Biochemist: What surface does the binder cover on this target, a cullin neddylation domain-containing protein?

Structural biologist: Its second and third helices lie across a short strand and the neighboring helical surface. All structures and binding effects here are computed, not measured.

Biochemist: The target sequence is MNTSEGLFEDRQYQVDAAIVRIMKRCKSLEHYSLISMLTNQLKFPVKSADLKRRIESLIEREYMERDKDNPNLYNYVP

The starting binder is EEEEEEEEEEEELLKESKELLQKAKDKVEKNDDEEDKIKILNDAASSMMKSFNKRFGNAPEEKKEEMEDKLLKMMGGLVNLVMKQ

Backbone model:
């Protein structure tokens, strides 16, 4: 059974919303830039690995994408 | 020995990162354009990631996470300046 800790699931929507909000404002952010902005804006602690998983989920759902020339640069997908 | 080399690499990374971040903060303070400030932040973050990967790219994942956390904490001040309204 591959359940994540149930405590994080309730906050996943908040994290996703923050990522999209930040990416929509900034358009293009390097990984460390995005993570640092997220930790600054979120009112609760989230591990970097969990933030990375949310980022990967949003890329898979085409809300954002990795830059073709720089895989550590994220671009907003309107 | 190995531990001493790792501490030296950590010190060099943190020193380089501090200098990069201070230069970026100085540039952001002289700039009123949000798009330009974001580019300054991204350039600093990219340089820090390159230095991190050069020094710790082959390190165990636990060590890489430790160093990433330290770098992220150091970026807080610059992020605040960039996102300041």
């Amino acid at each position: 059974m591959n359940t994540s800790e149930g405590l994080f699931e309730d906050r996943q929507y908040q994290v996703d919303a923050a990522i999209v909000r930040i990416m929509k404002r900034c358009k293009s952010l390097e990984h460390y830039s995005l993570i640092s902005m997220l930790t600054n804006q979120l009112k609760f602690p989230v591990k970097s690995a969990d933030l990375k998983r949310r980022i990967e989920s949003l890329i898979e759902r085409e809300y954002m994408e990795r830059d073709k020339d720089n895989p550590n640069l994220y671009n907003y997908v309107p | 020995e190995e531990e001493e080399e790792e501490e030296e690499e950590e010190e060099e990374l943190l020193k380089e990162s501090k200098e990069l971040l201070q230069k970026a903060k100085d540039k952001v303070e002289k700039n009123d354009d949000e798009e330009d400030k974001i580019k300054i932040l991204n350039d600093a973050a990219s340089s820090m990631m390159k230095s991190f990967n050069k020094r710790f790219g082959n390190a165990p994942e636990e060590k890489k996470e430790e160093m990433e956390d330290k770098l992220l904490k150091m970026m807080g001040g610059l992020v605040n300046l960039v996102m300041k309204q």

The first candidate swaps Glu34 to Leu, Ile38 to Leu and Phe52 to Tyr, all in binder helix 2. How does it fare?

Structural biologist: Predicted binding is weaker. Position 34 loses its salt bridge to target Arg25, Leu38 keeps the contact with target Cys26, and Tyr52 loses a faint touch on target Tyr32. The lost charge pair may matter, but no swap is isolated. The starting binder remains the best design so far.

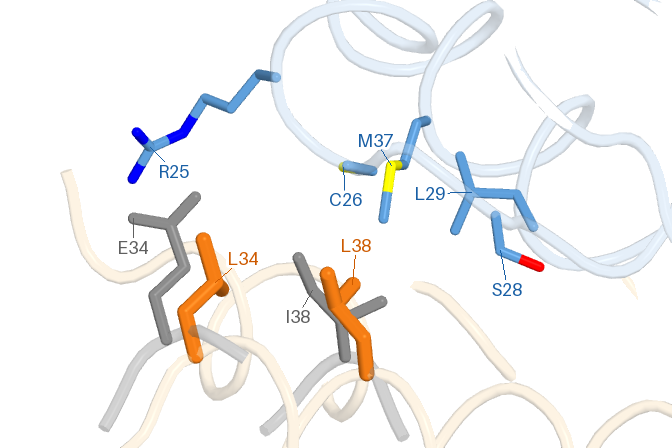
Binder Glu34 to Leu and Ile38 to Leu near target Arg25 and Cys26, with old side chains gray, new ones orange and target residues blue. Dashes in these pictures mark polar contacts in a single prediction; some don't hold up in repeat predictions, and the text doesn't count them.

Biochemist: What about Asn42 to Ser, in the same helix?

Structural biologist: It is predicted to destabilize the complex greatly. Asn42 hydrogen-bonds to target Ser33 and the backbone of strand residues Ser28 and Glu30, while resting against Leu29. Serine only grazes this patch, probably being too short to make those bonds.

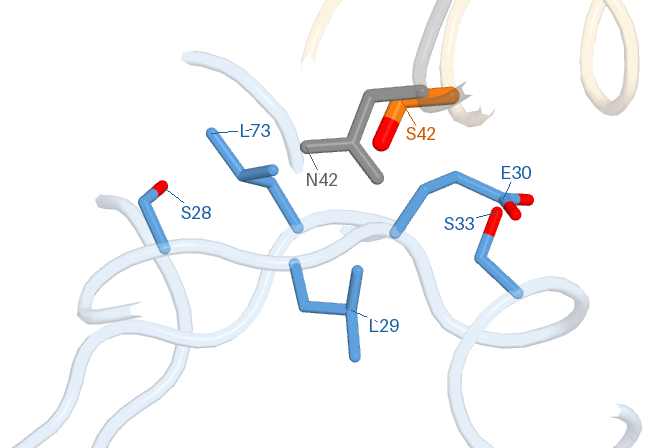
Binder Asn42 to Ser beside target Ser28, Leu29, Glu30 and Ser33.

Biochemist: And Met75 to Leu, in helix 3?

Structural biologist: That is predicted to be tolerated, without gain, so methionine stays. It lies against target Tyr32 and Ser36, whereas leucine keeps only Tyr32. Binder Glu68 gains a hydrogen bond to that tyrosine while Asn42 loses its bond to target Ser33, perhaps an even trade.

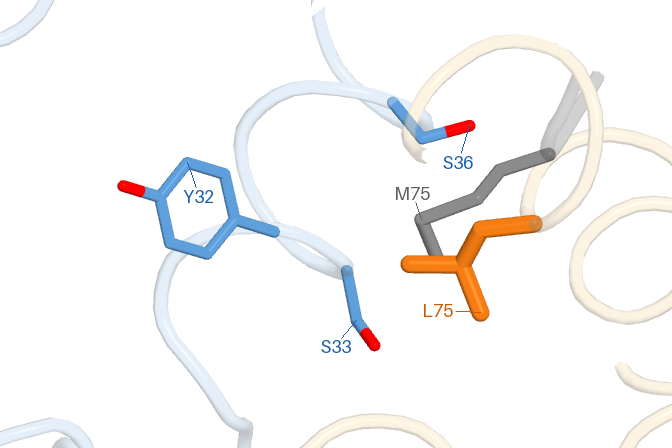
Binder Met75 to Leu beside target Tyr32, Ser33 and Ser36.

Biochemist: What does Met49 to Tyr do in helix 2?

Structural biologist: Predicted binding is about the same, and the swap is not kept. Methionine touches target His31, Tyr32 and Asn72, and the new ring meets only Tyr32, which may be the contact that counts.

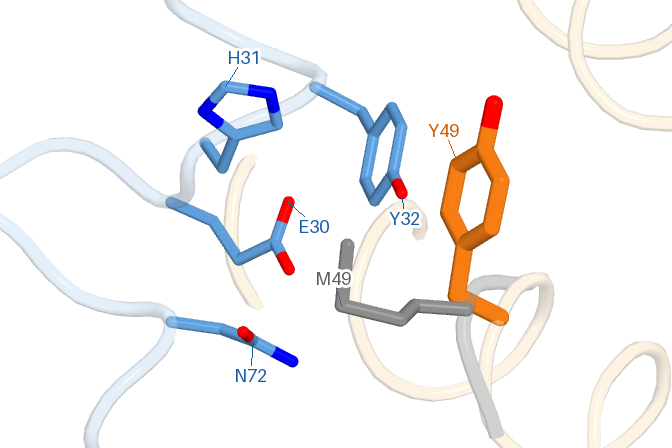
Binder Met49 to Tyr near target His31, Tyr32 and Asn72.

Biochemist: Suppose we combine Ala45 to Asn, Glu68 to Asp and, at the binder's tail, Gln85 to Thr.

Structural biologist: The set is expected to hurt. Position 45 leaves target Glu30 to touch Tyr32 and hydrogen-bond to Ser33. Asp68 adds a hydrogen bond to target Tyr32, and the tail still just brushes target Arg25. These contacts do not explain the decline.

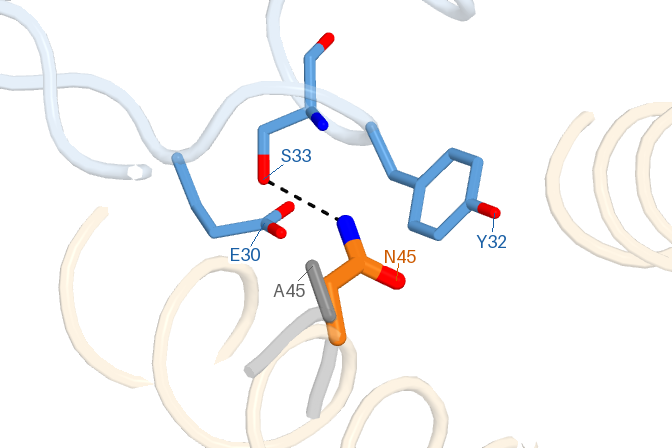
Binder Ala45 to Asn among target Glu30, Tyr32 and Ser33.

Biochemist: How about Ile38 to Leu and Phe52 to Tyr with Met83 to Gln?

Structural biologist: Predicted binding is much weaker. Positions 38 and 52 behave as before, and binder Met49 loses target His31 and Asn72. In helix 3, Met83 lies against target Arg25 and Met37, but glutamine keeps only Met37. A polar amide may suit that greasy contact poorly, though the blame could be shared.

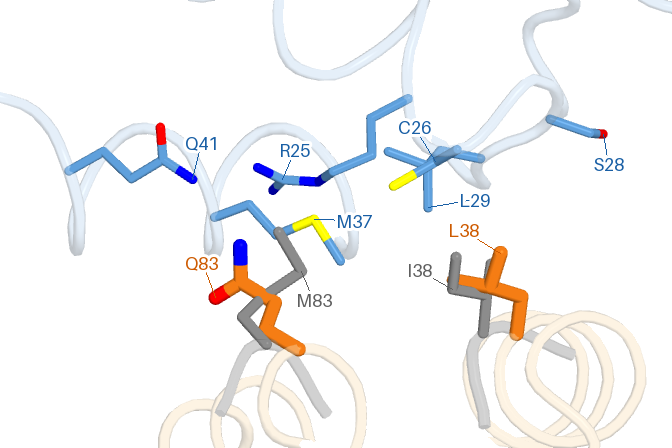
Binder Met83 to Gln and Ile38 to Leu near target Arg25, Cys26 and Met37.

Biochemist: What happens with Asn42 to Ile?

Structural biologist: The swap is predicted to be severely damaging. Isoleucine nestles against target Leu29, Glu30 and Leu73, but its side chain cannot hydrogen-bond. Together with the serine result, this suggests the site needs both the reach and the polarity of asparagine.

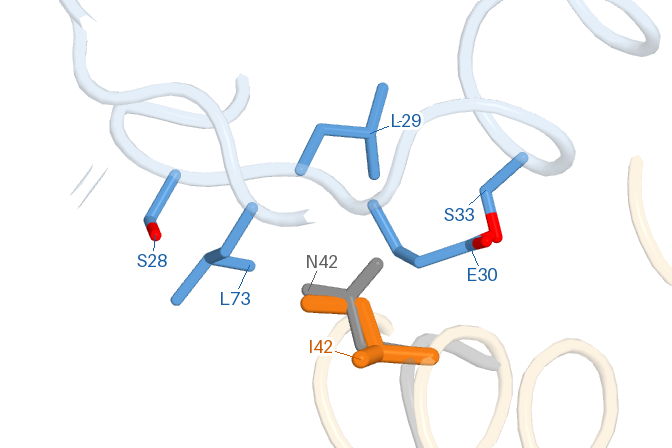
Binder Asn42 to Ile beside target Leu29, Glu30, Ser33 and Leu73.

Biochemist: Take Ala45 to Arg, Met49 to Val and Phe52 to Leu, along helix 2.

Structural biologist: They are predicted to destabilize the complex badly. The original residues meet target Glu30, His31, Tyr32 and Asn72, but this candidate cannot be placed reliably, so its contacts are unknown. Arginine may crowd the space alanine occupies, although any of the swaps could contribute.

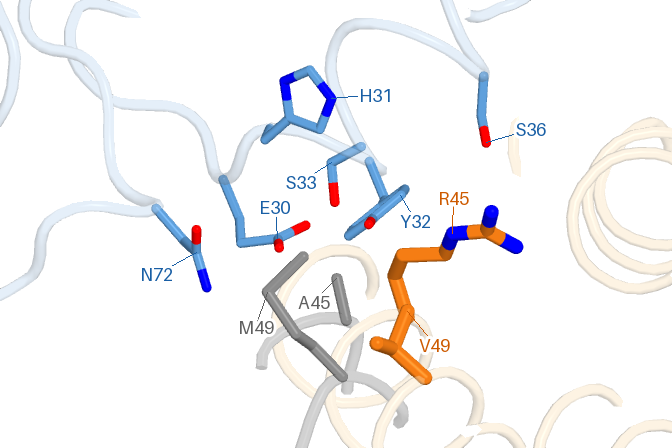
Binder Ala45 to Arg and Met49 to Val near target Glu30, His31, Tyr32 and Asn72.

Biochemist: Does Met75 to Ile change anything?

Structural biologist: Predicted binding is essentially unchanged, so it is not adopted. Isoleucine only skims target Tyr32, Ser33 and Ser36, and binder Asn42 loses its bond to Ser33. New hydrogen bonds, from binder Ser46 to target Asn70 and binder Glu68 to target Tyr32, may compensate.

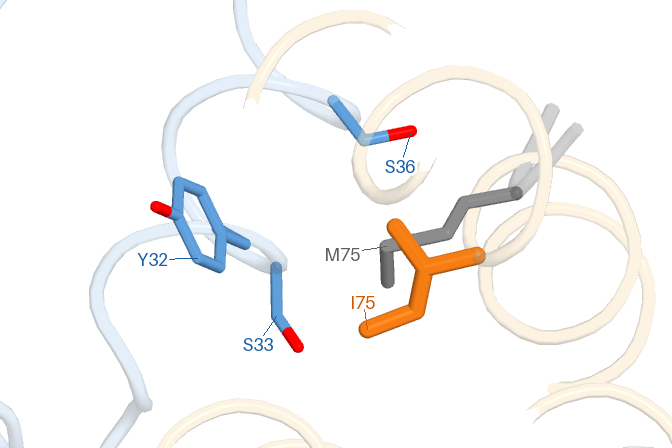
Binder Met75 to Ile beside target Tyr32, Ser33 and Ser36.

Biochemist: And Leu41 to Arg, in helix 2?

Structural biologist: It is expected to hurt a great deal. Leucine sits against target Ser33, and with arginine no trustworthy arrangement emerges. A long, charged side chain is probably hard to bury there.

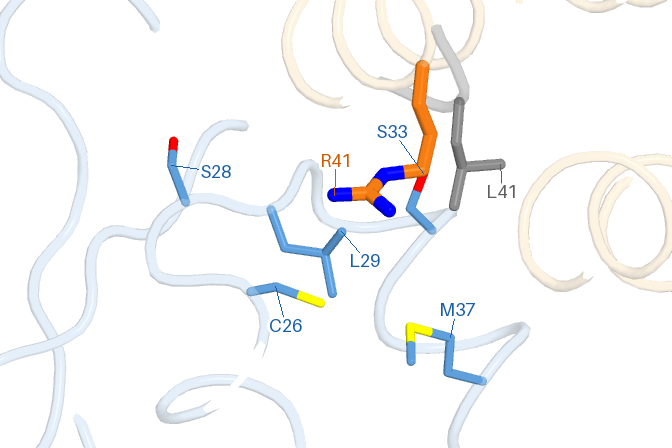
Binder Leu41 to Arg near target Leu29, Ser33 and Met37.

Biochemist: What about Glu34 to Phe and Glu35 to Gln in helix 2, with Asn80 to Gln in helix 3?

Structural biologist: This candidate is predicted to stabilize the complex and becomes the best design so far. Phe34 trades the salt bridge for packing against target Arg25 and Cys26. Gln35 hydrogen-bonds to the Cys26 backbone, where glutamate had no lasting contact, while position 80 loses its bond to target Asn40. Binder Ile38 also reaches target Leu29, Met83 reaches target Cys26, and Glu68 bonds to target Tyr32. Closer packing around the cysteine plausibly helps, but the credit belongs to the set.

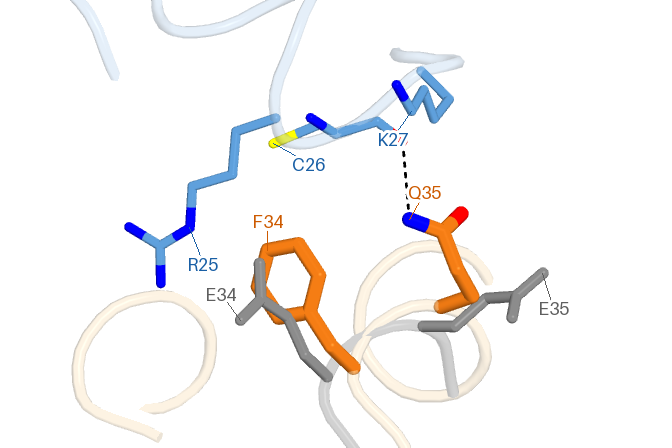
Binder Glu34 to Phe and Glu35 to Gln beside target Arg25, Cys26 and Lys27.

Biochemist: With those carried forward, how does Met49 to Tyr fare?

Structural biologist: Again it is predicted to be tolerated, with no advantage, and is left out. The ring keeps target Tyr32 but loses Asn72, and binder Glu68 drops its hydrogen bond. Either side chain seems able to cover the target's tyrosine.

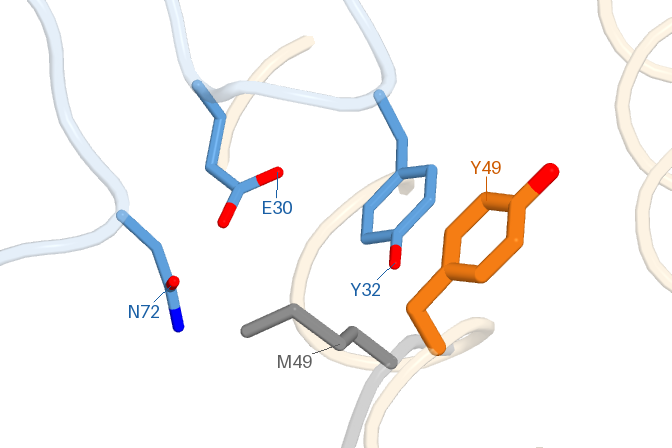
Binder Met49 to Tyr near target Glu30, Tyr32 and Asn72.

Biochemist: And Met75 to His?

Structural biologist: Predicted binding is weaker. Histidine gives up packing against target Tyr32 and Ser36 for a hydrogen bond to Ser33, which binder Asn42 stops bonding to. Binder Leu72 also loses target Tyr32. The polar ring seems a poor substitute for a flexible, nonpolar chain.

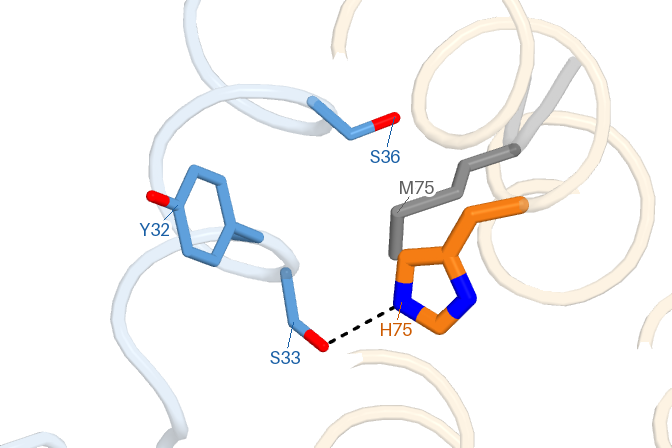
Binder Met75 to His beside target Tyr32, Ser33 and Ser36.

Biochemist: What does Leu71 to Pro do, within helix 3?

Structural biologist: It is predicted to be advantageous, giving a new best design so far. Leu71 touches target Tyr32 in the starting binder, but by now has no persistent contact, and neither does proline. Instead, binder Ala45 and Met48 gain target Tyr32, and Met49 regains target His31. Proline tends to bend helices, so it may let helix 2 settle closer, an indirect and uncertain explanation.

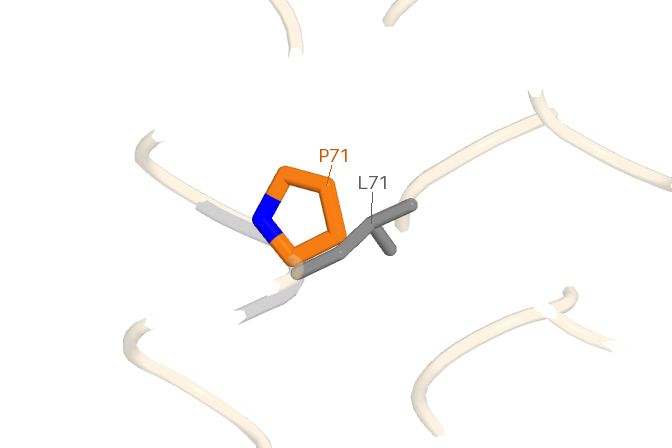
Binder Leu71 to Pro, with no target residue near enough to be drawn.

Biochemist: With the proline in place, what about Met75 to Ile?

Structural biologist: Now it is predicted to be very damaging. Isoleucine keeps target Tyr32 but loses Ser36, and the contacts gained with the proline disappear. Since this swap was neutral earlier, the new arrangement may depend more on methionine's unbranched reach.

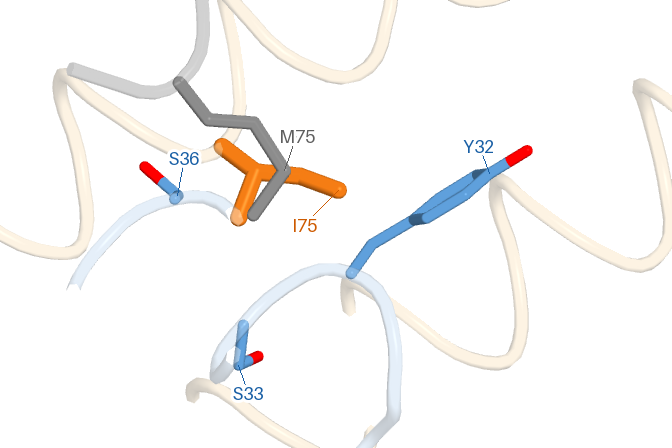
Binder Met75 to Ile near target Tyr32, Ser33 and Ser36.

Biochemist: And Glu65 to Asp, earlier in helix 3?

Structural biologist: It is expected neither to help nor to hurt, so glutamate stays. Glu65 just brushes target Ala49, whereas aspartate forms a salt bridge with target Lys52, as does binder Glu61. Charge pairs at an interface's edge often gain little because water competes for them.

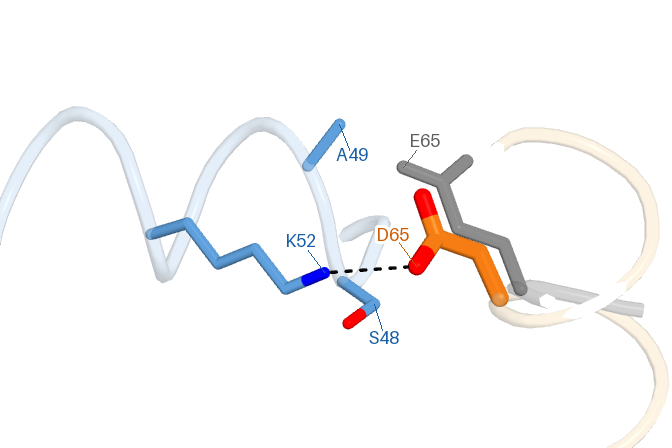
Binder Glu65 to Asp near target Ser48, Ala49 and Lys52.

Biochemist: Consider Ala45 to Glu, Ser46 to Asp and Met48 to Phe.

Structural biologist: Predicted binding is far weaker. Ala45 fits against target Glu30, Tyr32 and Ser33, Ser46 against Glu30, and Met48 against Tyr32. After the swaps, the binder's position is too uncertain to read contacts. The new acids may repel target Glu30, and the added bulk may clash.

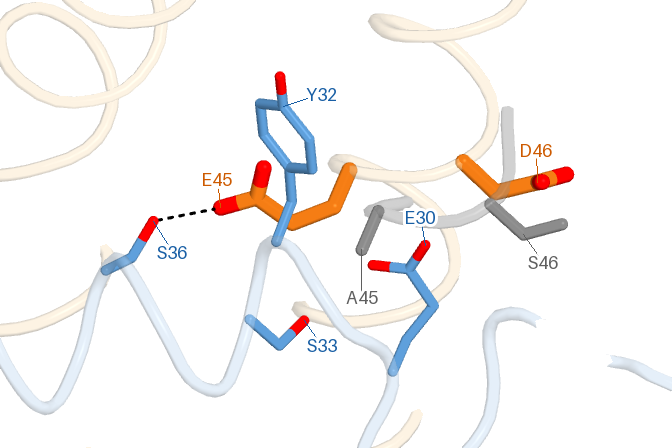
Binder Ala45 to Glu and Ser46 to Asp near target Glu30, Tyr32 and Ser33.

Biochemist: What about Asn42 to Lys, Glu68 to Ala and Leu72 to Thr?

Structural biologist: Together they are predicted to destabilize the complex severely, leaving no dependable binding geometry. They remove the amide that bonds to the target strand, the acid that bonds to target Tyr32, and the leucine against target Tyr32 and Ile35. Earlier results make position 42 a suspect, though not necessarily the only one.

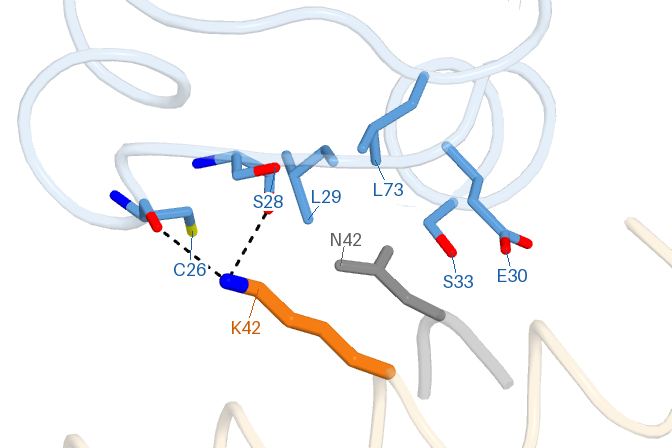
Binder Asn42 to Lys near target Ser28, Leu29, Glu30 and Ser33.

Biochemist: Which design comes out best overall?

Structural biologist: The one carrying Glu34 to Phe, Glu35 to Gln, Asn80 to Gln and Leu71 to Pro. Its predicted binding is much stronger than the starting binder's, and its interface is modelled with confidence. Its sequence is EEEEEEEEEEEELLKESKELLQKAKDKVEKNDDFQDKIKILNDAASSMMKSFNKRFGNAPEEKKEEMEDKPLKMMGGLVQLVMKQ

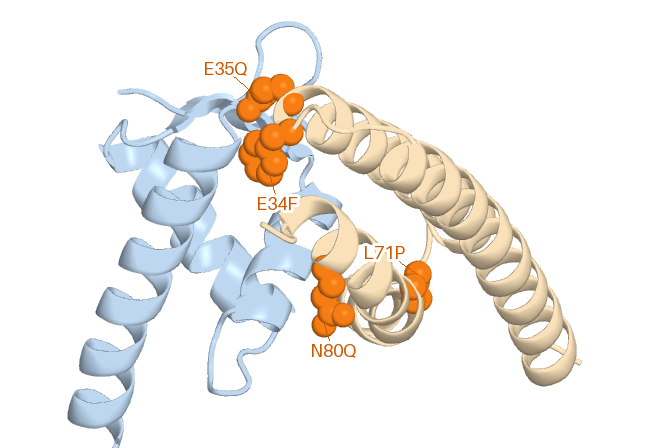
The whole final complex, with the target pale blue, the binder pale orange and the side chains that differ from the start as orange spheres.

Biochemist: So what does this target want from a binder?

Structural biologist: The predictions favor asparagine at binder position 42, bonding to the target's strand backbone and Ser33, with nonpolar Leu41 and small Ala45 nearby. Around target Tyr32, they favor mostly nonpolar cover from Met48, Leu72, Met75 and either methionine or tyrosine at 49, with Glu68 supplying a hydrogen bond. Pro71 appears to help this arrangement indirectly. Around target Arg25, Cys26 and Met37, they favor packing from Phe34, Ile38, Val79 and Met83, plus a backbone hydrogen bond from Gln35, though these are never tested singly.

They argue against replacing Asn42, putting arginine at 41, or using histidine at 75, and against isoleucine there once the proline is present. Larger residues at 45 and acids facing target Glu30 also look unfavorable, on evidence from combined swaps only. Extra salt bridges to target Lys52 bring no predicted gain.